Mutating a nanobody against single-stranded DNA-binding protein

The target was single-stranded DNA-binding protein: MNKVFMIGNLTKDPDLRSTGNGVSVCSFRIAVNRRFPNQAGERVSDFFDVVAWRQLADVCGKYLAKGRKVAVVGELQTRTYDAKDGTKRYVTEIIADDVEFLTPRNQDGGDGGFGGGYGGGRHQAPAAPAADGFADIEDDELPF

The starting nanobody, numbered sequentially along its chain, was: EVQLVESGGGLVQAGGSLRLSCVASGITSLPSAMAWYRQPPGNERDWVATILTRGTFYADSVKGRFTVSRDNAKNTLYLQMNSLEPEDTATYYCWDYVREIWGQGTLVTVSS

Modelled complex:
């Protein structure tokens, strides 16, 4: 079993690209706060790279931006590459099966329904009452 | 203002069952991502369960005994707790991932 579930905020705008075969790929990184402060009383974040493919990639590239909160469901995948110094390097990424957009509606006014709610946004969402996603969510920005 | 209010806590014997409710006010529908946490006496808050549009997720310590659910018509999140153990004694909180707000908590005490 290889399954992960994470909720975090994008650290930068997503990188949406196409492969040579016209397949969409979207890469982004999320910051996930640890539950407990460290011994110095500071909140610590972990950072995870996420990759989405095909229809999910298009939806992520369209609707995500720096600071947006998402829930990511997927699996961990490692890949290797040869570094310039001749060593083999290992990169761990979350390959997203699904991304749920959790950003408050006020920050993302004009979003249509559950665009990414059922695994890619190109599939029709069920006829859900919340057509604009998180329509009742406040844009309650705290002082930095 | 959105507020979350938990209820349904109380004293229950080990092996018993309890159903917690979290009612959201100030909104027309619950957000798609919500959770239950608990804080045992003298300890930090621990994750219990999360509900998303696409599924539910549980801490290993409660898997198979607890069930999270929602009733959107009542703006209510539920936690059904079965086969309760003394280690389940805690104040239980609901959490709104989108607005990042906590409920006030409801105390559950499981006696031997």
């Amino acid at each position: 079993m290889n399954k992960v579930f994470m909720i975090g905020n994008l650290t930068k705008d997503p990188d949406l690209r196409s492969t040579g075969n016209g397949v969409s790929v979207c890469s982004f990184r999320i910051a996930v706060n640890r539950r407990f402060p460290n011994q110095a009383g500071e909140r610590v974040s972990d950072f995870f790279d996420v990759v989405a493919w095909r229809q999910l990639a298009d939806v992520c590239g369209k609707y995500l931006a720096k600071g947006r909160k998402v829930a990511v469901v997927g699996e961990l995948q490692t890949r290797t590459y040869d570094a310039k110094d001749g060593t083999k390097r290992y990169v761990t990424e979350i390959i997203a099966d699904d991304v749920e957009f959790l950003t408050p509606r006020n920050q993302d006014g004009g979003d249509g329904g559950f665009g990414g709610g059922y695994g890619g946004g190109r599939h029709q969402a069920p006829a859900a009452p919340a057509a604009d996603g998180f329509a009742d969510i406040e844009d309650d920005e705290l002082p930095f | 203002e959105v507020q979350l209010v938990e209820s349904g806590g109380g004293l229950v014997q080990a092996g018993g069952s309890l159903r917690l409710s979290c009612v959201a006010s100030g909104i027309t529908s619950l957000p798609s991502a919500m959770a239950w946490y608990r804080q045992p006496p003298g300890n930090e808050r621990d994750w219990v369960a999360t509900i998303l549009t696409r599924g539910t997720f549980y801490a290993d310590s409660v898997k198979g005994r607890f069930t999270v659910s929602r009733d959107n018509a009542k703006n209510t999140l539920y936690l059904q707790m079965n086969s309760l153990e003394p280690e389940d004694t805690a104040t239980y909180y609901c959490w709104d991932y989108v607005r990042e707000i906590w409920g006030q908590g409801t105390l559950v005490t499981v006696s031997s």

All structures and binding effects were computed, and none was measured by experiment.

In trial 1, the binder with Ser29→Asp was predicted to match the running best, the starting design. Neither had a reliable binding pose, so no contact could be assigned to this CDR1 position. Ser29 stayed.

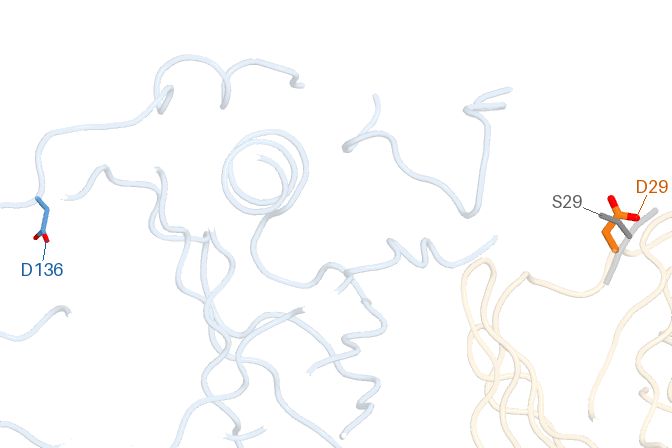
Ser29→Asp with target Asp136, the old side chain in gray, the new in orange and target residues in blue. Dashes in these pictures mark polar contacts in a single prediction; the text follows the consensus of the predictions, so the two can differ.

After Thr53→Val in trial 2, the binder was expected to hold the target about as tightly as the running best did. Exchanging a hydroxyl for a methyl group in CDR2 left the pose uncertain, and Thr53 was kept.

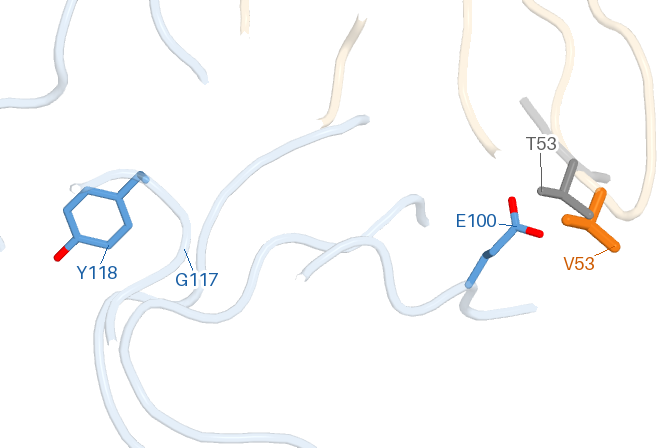
Thr53→Val with target Glu100, Gly117 and Tyr118.

In trial 3, Ser32→Phe, Leu52→Asn and Arg99→Ala left the predicted hold looser. All three CDRs had changed, and there was no dependable pose to explain the loss. The mutations were dropped.

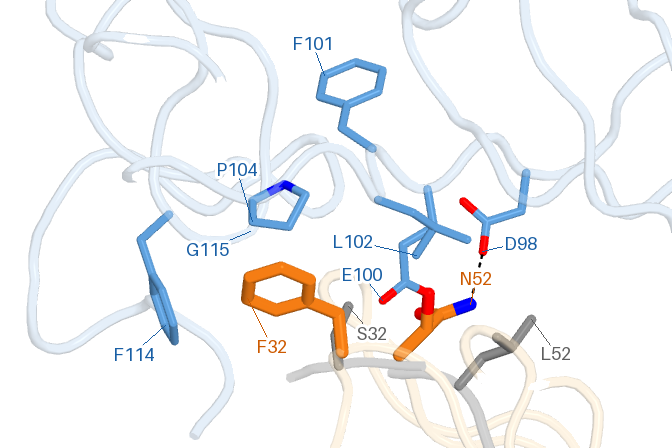
Leu52→Asn and Ser32→Phe with target Asp98, Glu100, Phe101 and Leu102.

Trial 4 altered the binder by Ser29→Asn, Ser32→Gly and Arg54→Ile, and its modelled grip tightened. A defined pose emerged, with Ile54 in CDR2 resting against Val73, Asp98 and Glu100 on the target's strands. In CDR1, Gly32 only grazed target Glu100, and Asn29 made no consistent contact. No single mutation could be credited, and all three entered the running best.

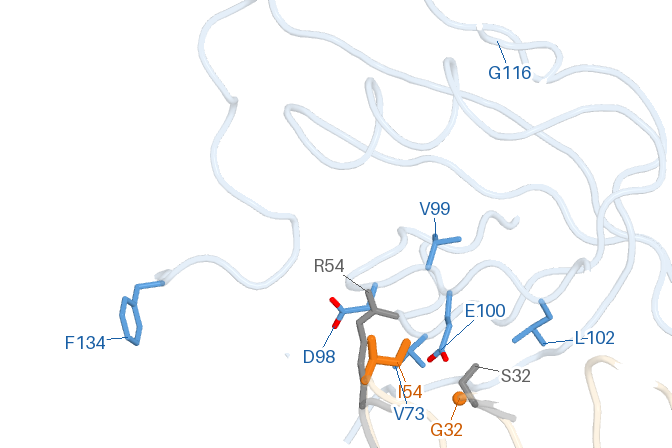
Arg54→Ile and Ser32→Gly with target Val73, Asp98, Glu100 and Leu102.

The Phe57→Leu variant of trial 5 was expected to bind more weakly than the running best. Phe57 in CDR2 had lain against target Phe5 and Val73, whereas the variant had no reliable pose. Leucine is also hydrophobic, so the broad, flat ring probably mattered. Phe57 stayed.

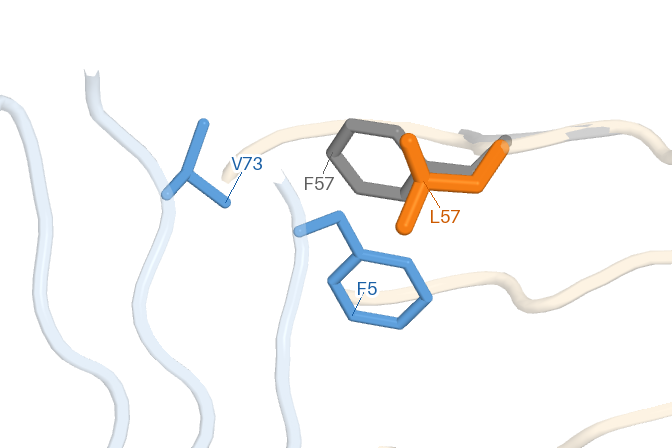
Phe57→Leu, overlaid on the earlier pose, with target Phe5 and Val73.

Once Gly55→His was introduced in trial 6, the predicted interaction strengthened greatly. Gly55 in CDR2 had made no lasting contact, but histidine packed against target Val73 and hydrogen-bonded to target Asp98. Its ring, which carries polar nitrogens, seemed well suited to a spot where a hydrophobic residue adjoined an acid. The pose shifted, costing the packing of binder Thr53 against target Glu100 and of binder Ile54 against target Asp98. This variant became the running best.

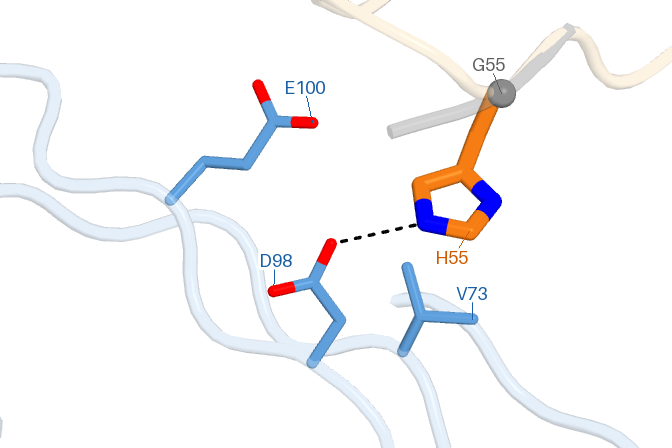
Gly55→His, with the old binder overlaid on the new pose, and target Val73, Asp98 and Glu100.

In trial 7, the binder with Leu52→Ile, His55→Pro and Glu100→Pro was predicted to fall far short of the running best, and was discarded. Leu52 in CDR2 had packed against target Ala71 and Glu100, while the binder's own Glu100, in CDR3, had formed a salt bridge with target Lys69. The variant had no clear pose. Proline could supply neither that charge nor the hydrogen bond of His55, and it restricts the backbone, but the three effects could not be separated.

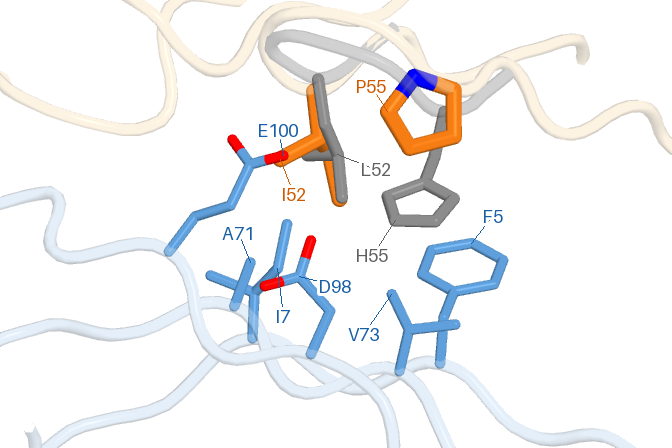
Leu52→Ile and His55→Pro, overlaid on the earlier pose, with target Ala71, Val73, Asp98 and Glu100.

After Gly32→Ala, Leu52→Gln and Phe57→Tyr in trial 8, the modelled binder held on far more loosely, and its pose became uncertain. Gly32 had only brushed target Glu100 and Leu102, whereas Leu52 and Phe57 had both packed against the strands. Bringing polar groups toward target Ala71, Phe5 and Val73 may have been costly. None of the mutations was kept.

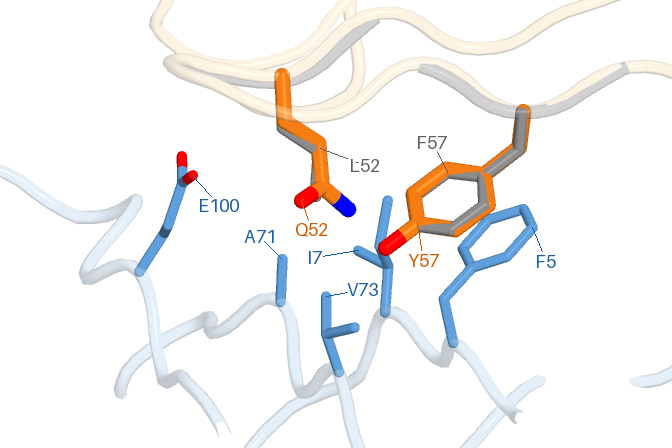
Leu52→Gln and Phe57→Tyr, overlaid on the earlier pose, with target Phe5, Ala71, Val73 and Glu100.

In trial 9, Phe57→Asp left the predicted hold far looser and was rejected. A short, charged side chain replaced the ring that had covered target Phe5 and Val73, and no reliable pose remained. This nonpolar patch presumably offered nothing to repay stripping water from a carboxylate.

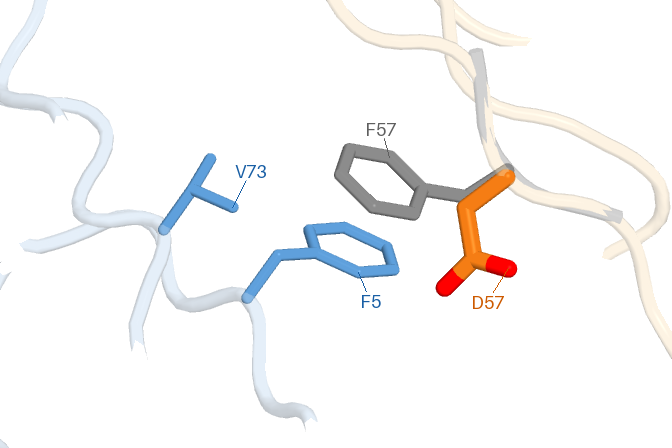
Phe57→Asp, overlaid on the earlier pose, with target Phe5 and Val73.

Trial 10 altered the binder by Gly32→Phe, Leu52→Gly and Phe57→Tyr, and its computed grip loosened greatly. The variant could not be placed with confidence. It lacked the side chain that had met target Ala71 and Glu100, although the bulk at binder position 32 or the hydroxyl at 57 could also have been responsible. The running best stood.

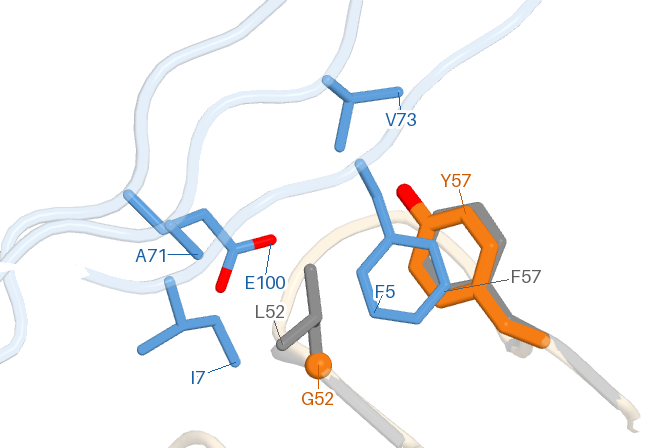
Phe57→Tyr and Leu52→Gly, overlaid on the earlier pose, with target Phe5, Ala71, Val73 and Glu100.

The Ile54→Arg variant of trial 11 was expected to bind more strongly than the running best. Isoleucine had by then only skimmed target Asp98 and Glu100. The restored arginine formed salt bridges with both and hydrogen-bonded to the backbone of target Val99. It also packed against target Glu100 and bonded to it through its own backbone. A long, positive side chain apparently suited this pair of acids, and Arg54 was carried forward.

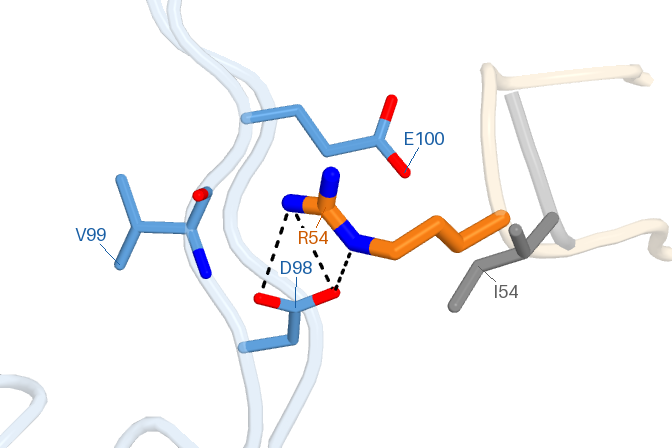
Ile54→Arg with target Asp98, Val99 and Glu100.

Once Phe57→Trp was introduced in trial 12, the predicted interaction weakened. Tryptophan still met target Phe5 and Val73, but the pose shifted and the binder's framework Trp47 lost its contact with Phe5. The larger ring may have disturbed a patch that several binder residues shared. Phe57 was retained.

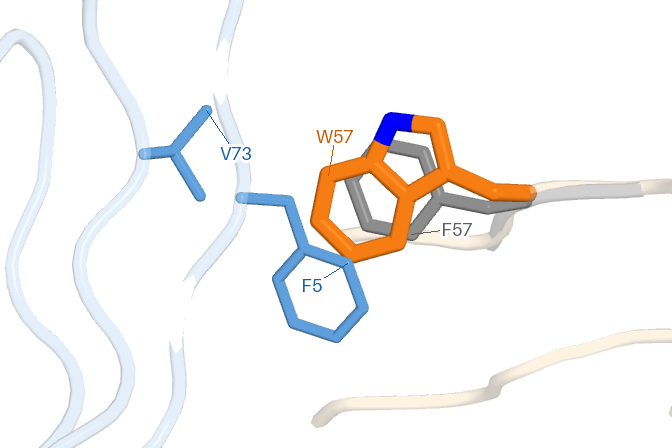
Phe57→Trp, with the old binder overlaid on the new pose, and target Phe5 and Val73.

In trial 13, the binder with His55→Gly was predicted to underperform the running best by a wide margin. Without the side chain that had reached target Val73 and Asp98, it had no dependable pose. Arg54 seemed unable to anchor the loop without its neighbour, and His55 stayed.

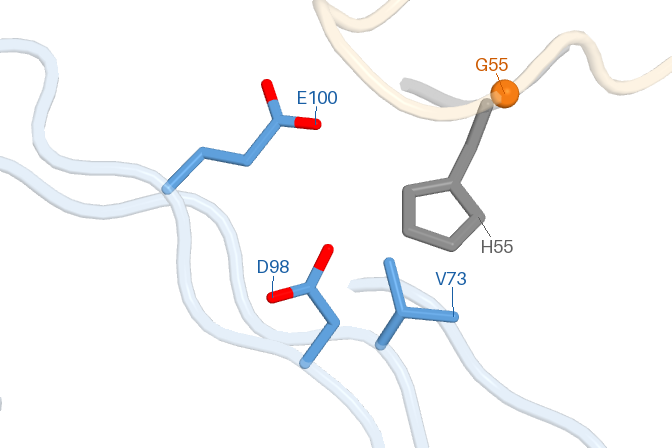
His55→Gly, overlaid on the earlier pose, with target Val73, Asp98 and Glu100.

After His55→Asn in trial 14, the modelled binder held on more loosely than the running best. Asparagine kept the contacts with target Val73 and Asp98 and added a hydrogen bond to target Glu100. However, the pose shifted, and binder Arg54 lost its salt bridge to that same glutamate. The exchange was probably unfavorable, and the mutation was dropped.

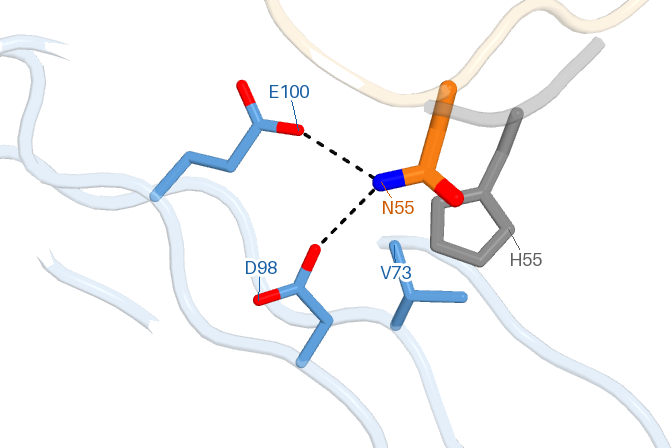
His55→Asn with target Val73, Asp98 and Glu100.

In trial 15, Val98→Asp left the predicted hold looser. Val98 in CDR3 had rested on Pro104 in a target loop, whereas aspartate touched and hydrogen-bonded to target Thr103 instead. The polar contact apparently did not compensate for the lost nonpolar one, and Val98 was kept.

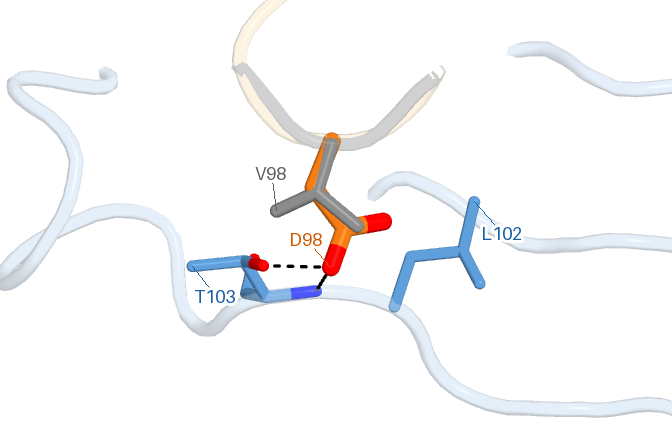
Val98→Asp, with the old binder overlaid on the new pose, and target Leu102 and Thr103.

Trial 16 altered the binder by Tyr97→Asp, and its computed grip remained about as it was. Either residue at this CDR3 position packed against target Ile7 and used its backbone to hydrogen-bond to target Lys69, suggesting that the ring was dispensable. The pose shifted, and binder Val98 gained a contact with target Leu102. The running best kept Tyr97.

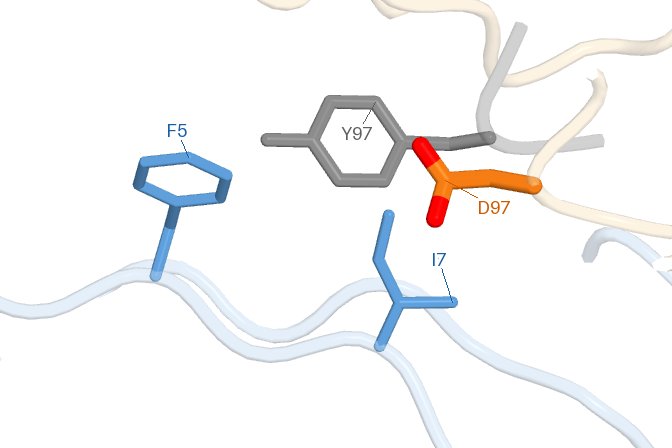
Tyr97→Asp with target Phe5 and Ile7.

The Leu52→Val, Phe57→Met and Tyr97→Trp variant of trial 17 was expected to bind far more weakly than the running best. In a shifted pose, Val52 met target Phe5 in place of Ala71, Met57 missed target Val73, and Trp97 lacked the backbone bond to target Lys69. Binder Trp47 also left target Phe5. A new salt bridge from framework Asp46 to target Arg35 seemingly could not offset these combined losses, and the variant was discarded.

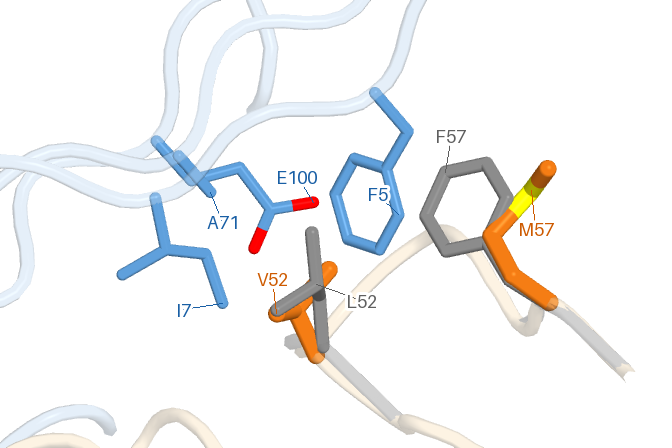
Leu52→Val and Phe57→Met, with the old binder overlaid on the new pose, and target Phe5, Ile7, Ala71 and Glu100.

Once His55→Tyr was introduced in trial 18, the predicted interaction weakened. Tyrosine preserved the packing against target Val73 and the hydrogen bond to target Asp98, and also packed against that aspartate. The pose shifted, but the contacts did not explain the loss. His55 remained.

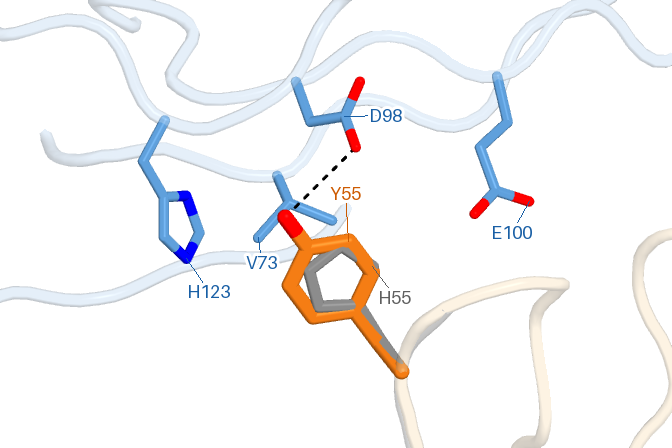
His55→Tyr, with the old binder overlaid on the new pose, and target Val73, Asp98 and Glu100.

The best design overall came from trial 11 and was predicted to bind far better than the start, through a confidently modelled interface. With Arg54 restored, it differed only by Ser29→Asn, Ser32→Gly and Gly55→His: EVQLVESGGGLVQAGGSLRLSCVASGITNLPGAMAWYRQPPGNERDWVATILTRHTFYADSVKGRFTVSRDNAKNTLYLQMNSLEPEDTATYYCWDYVREIWGQGTLVTVSS

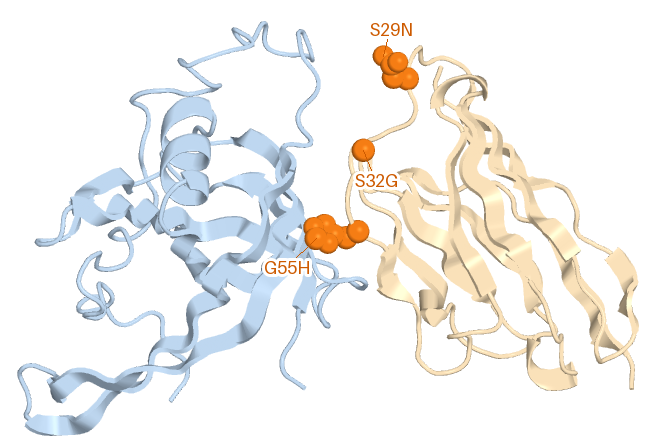
The final complex, with the target in pale blue, the binder in pale orange and side chains differing from the start as orange spheres.

The predictions favored a binder whose CDR2 matched both the hydrophobic and the acidic parts of the target's strands. This meant phenylalanine at 57 against target Phe5 and Val73, arginine at 54 against target Asp98 and Glu100, and histidine at 55 spanning the two patches. In CDR3, they preferred nonpolar valine to aspartate at 98, beside target Pro104, while position 97 accepted tyrosine or aspartate. Binder Leu52 against target Ala71 and binder Glu100 against target Lys69 also appeared useful, though neither was mutated alone. The changes to avoid were a smaller, larger or charged residue at 57 and the exchange of His55 for glycine, asparagine or tyrosine, even where the replacement added a contact of its own.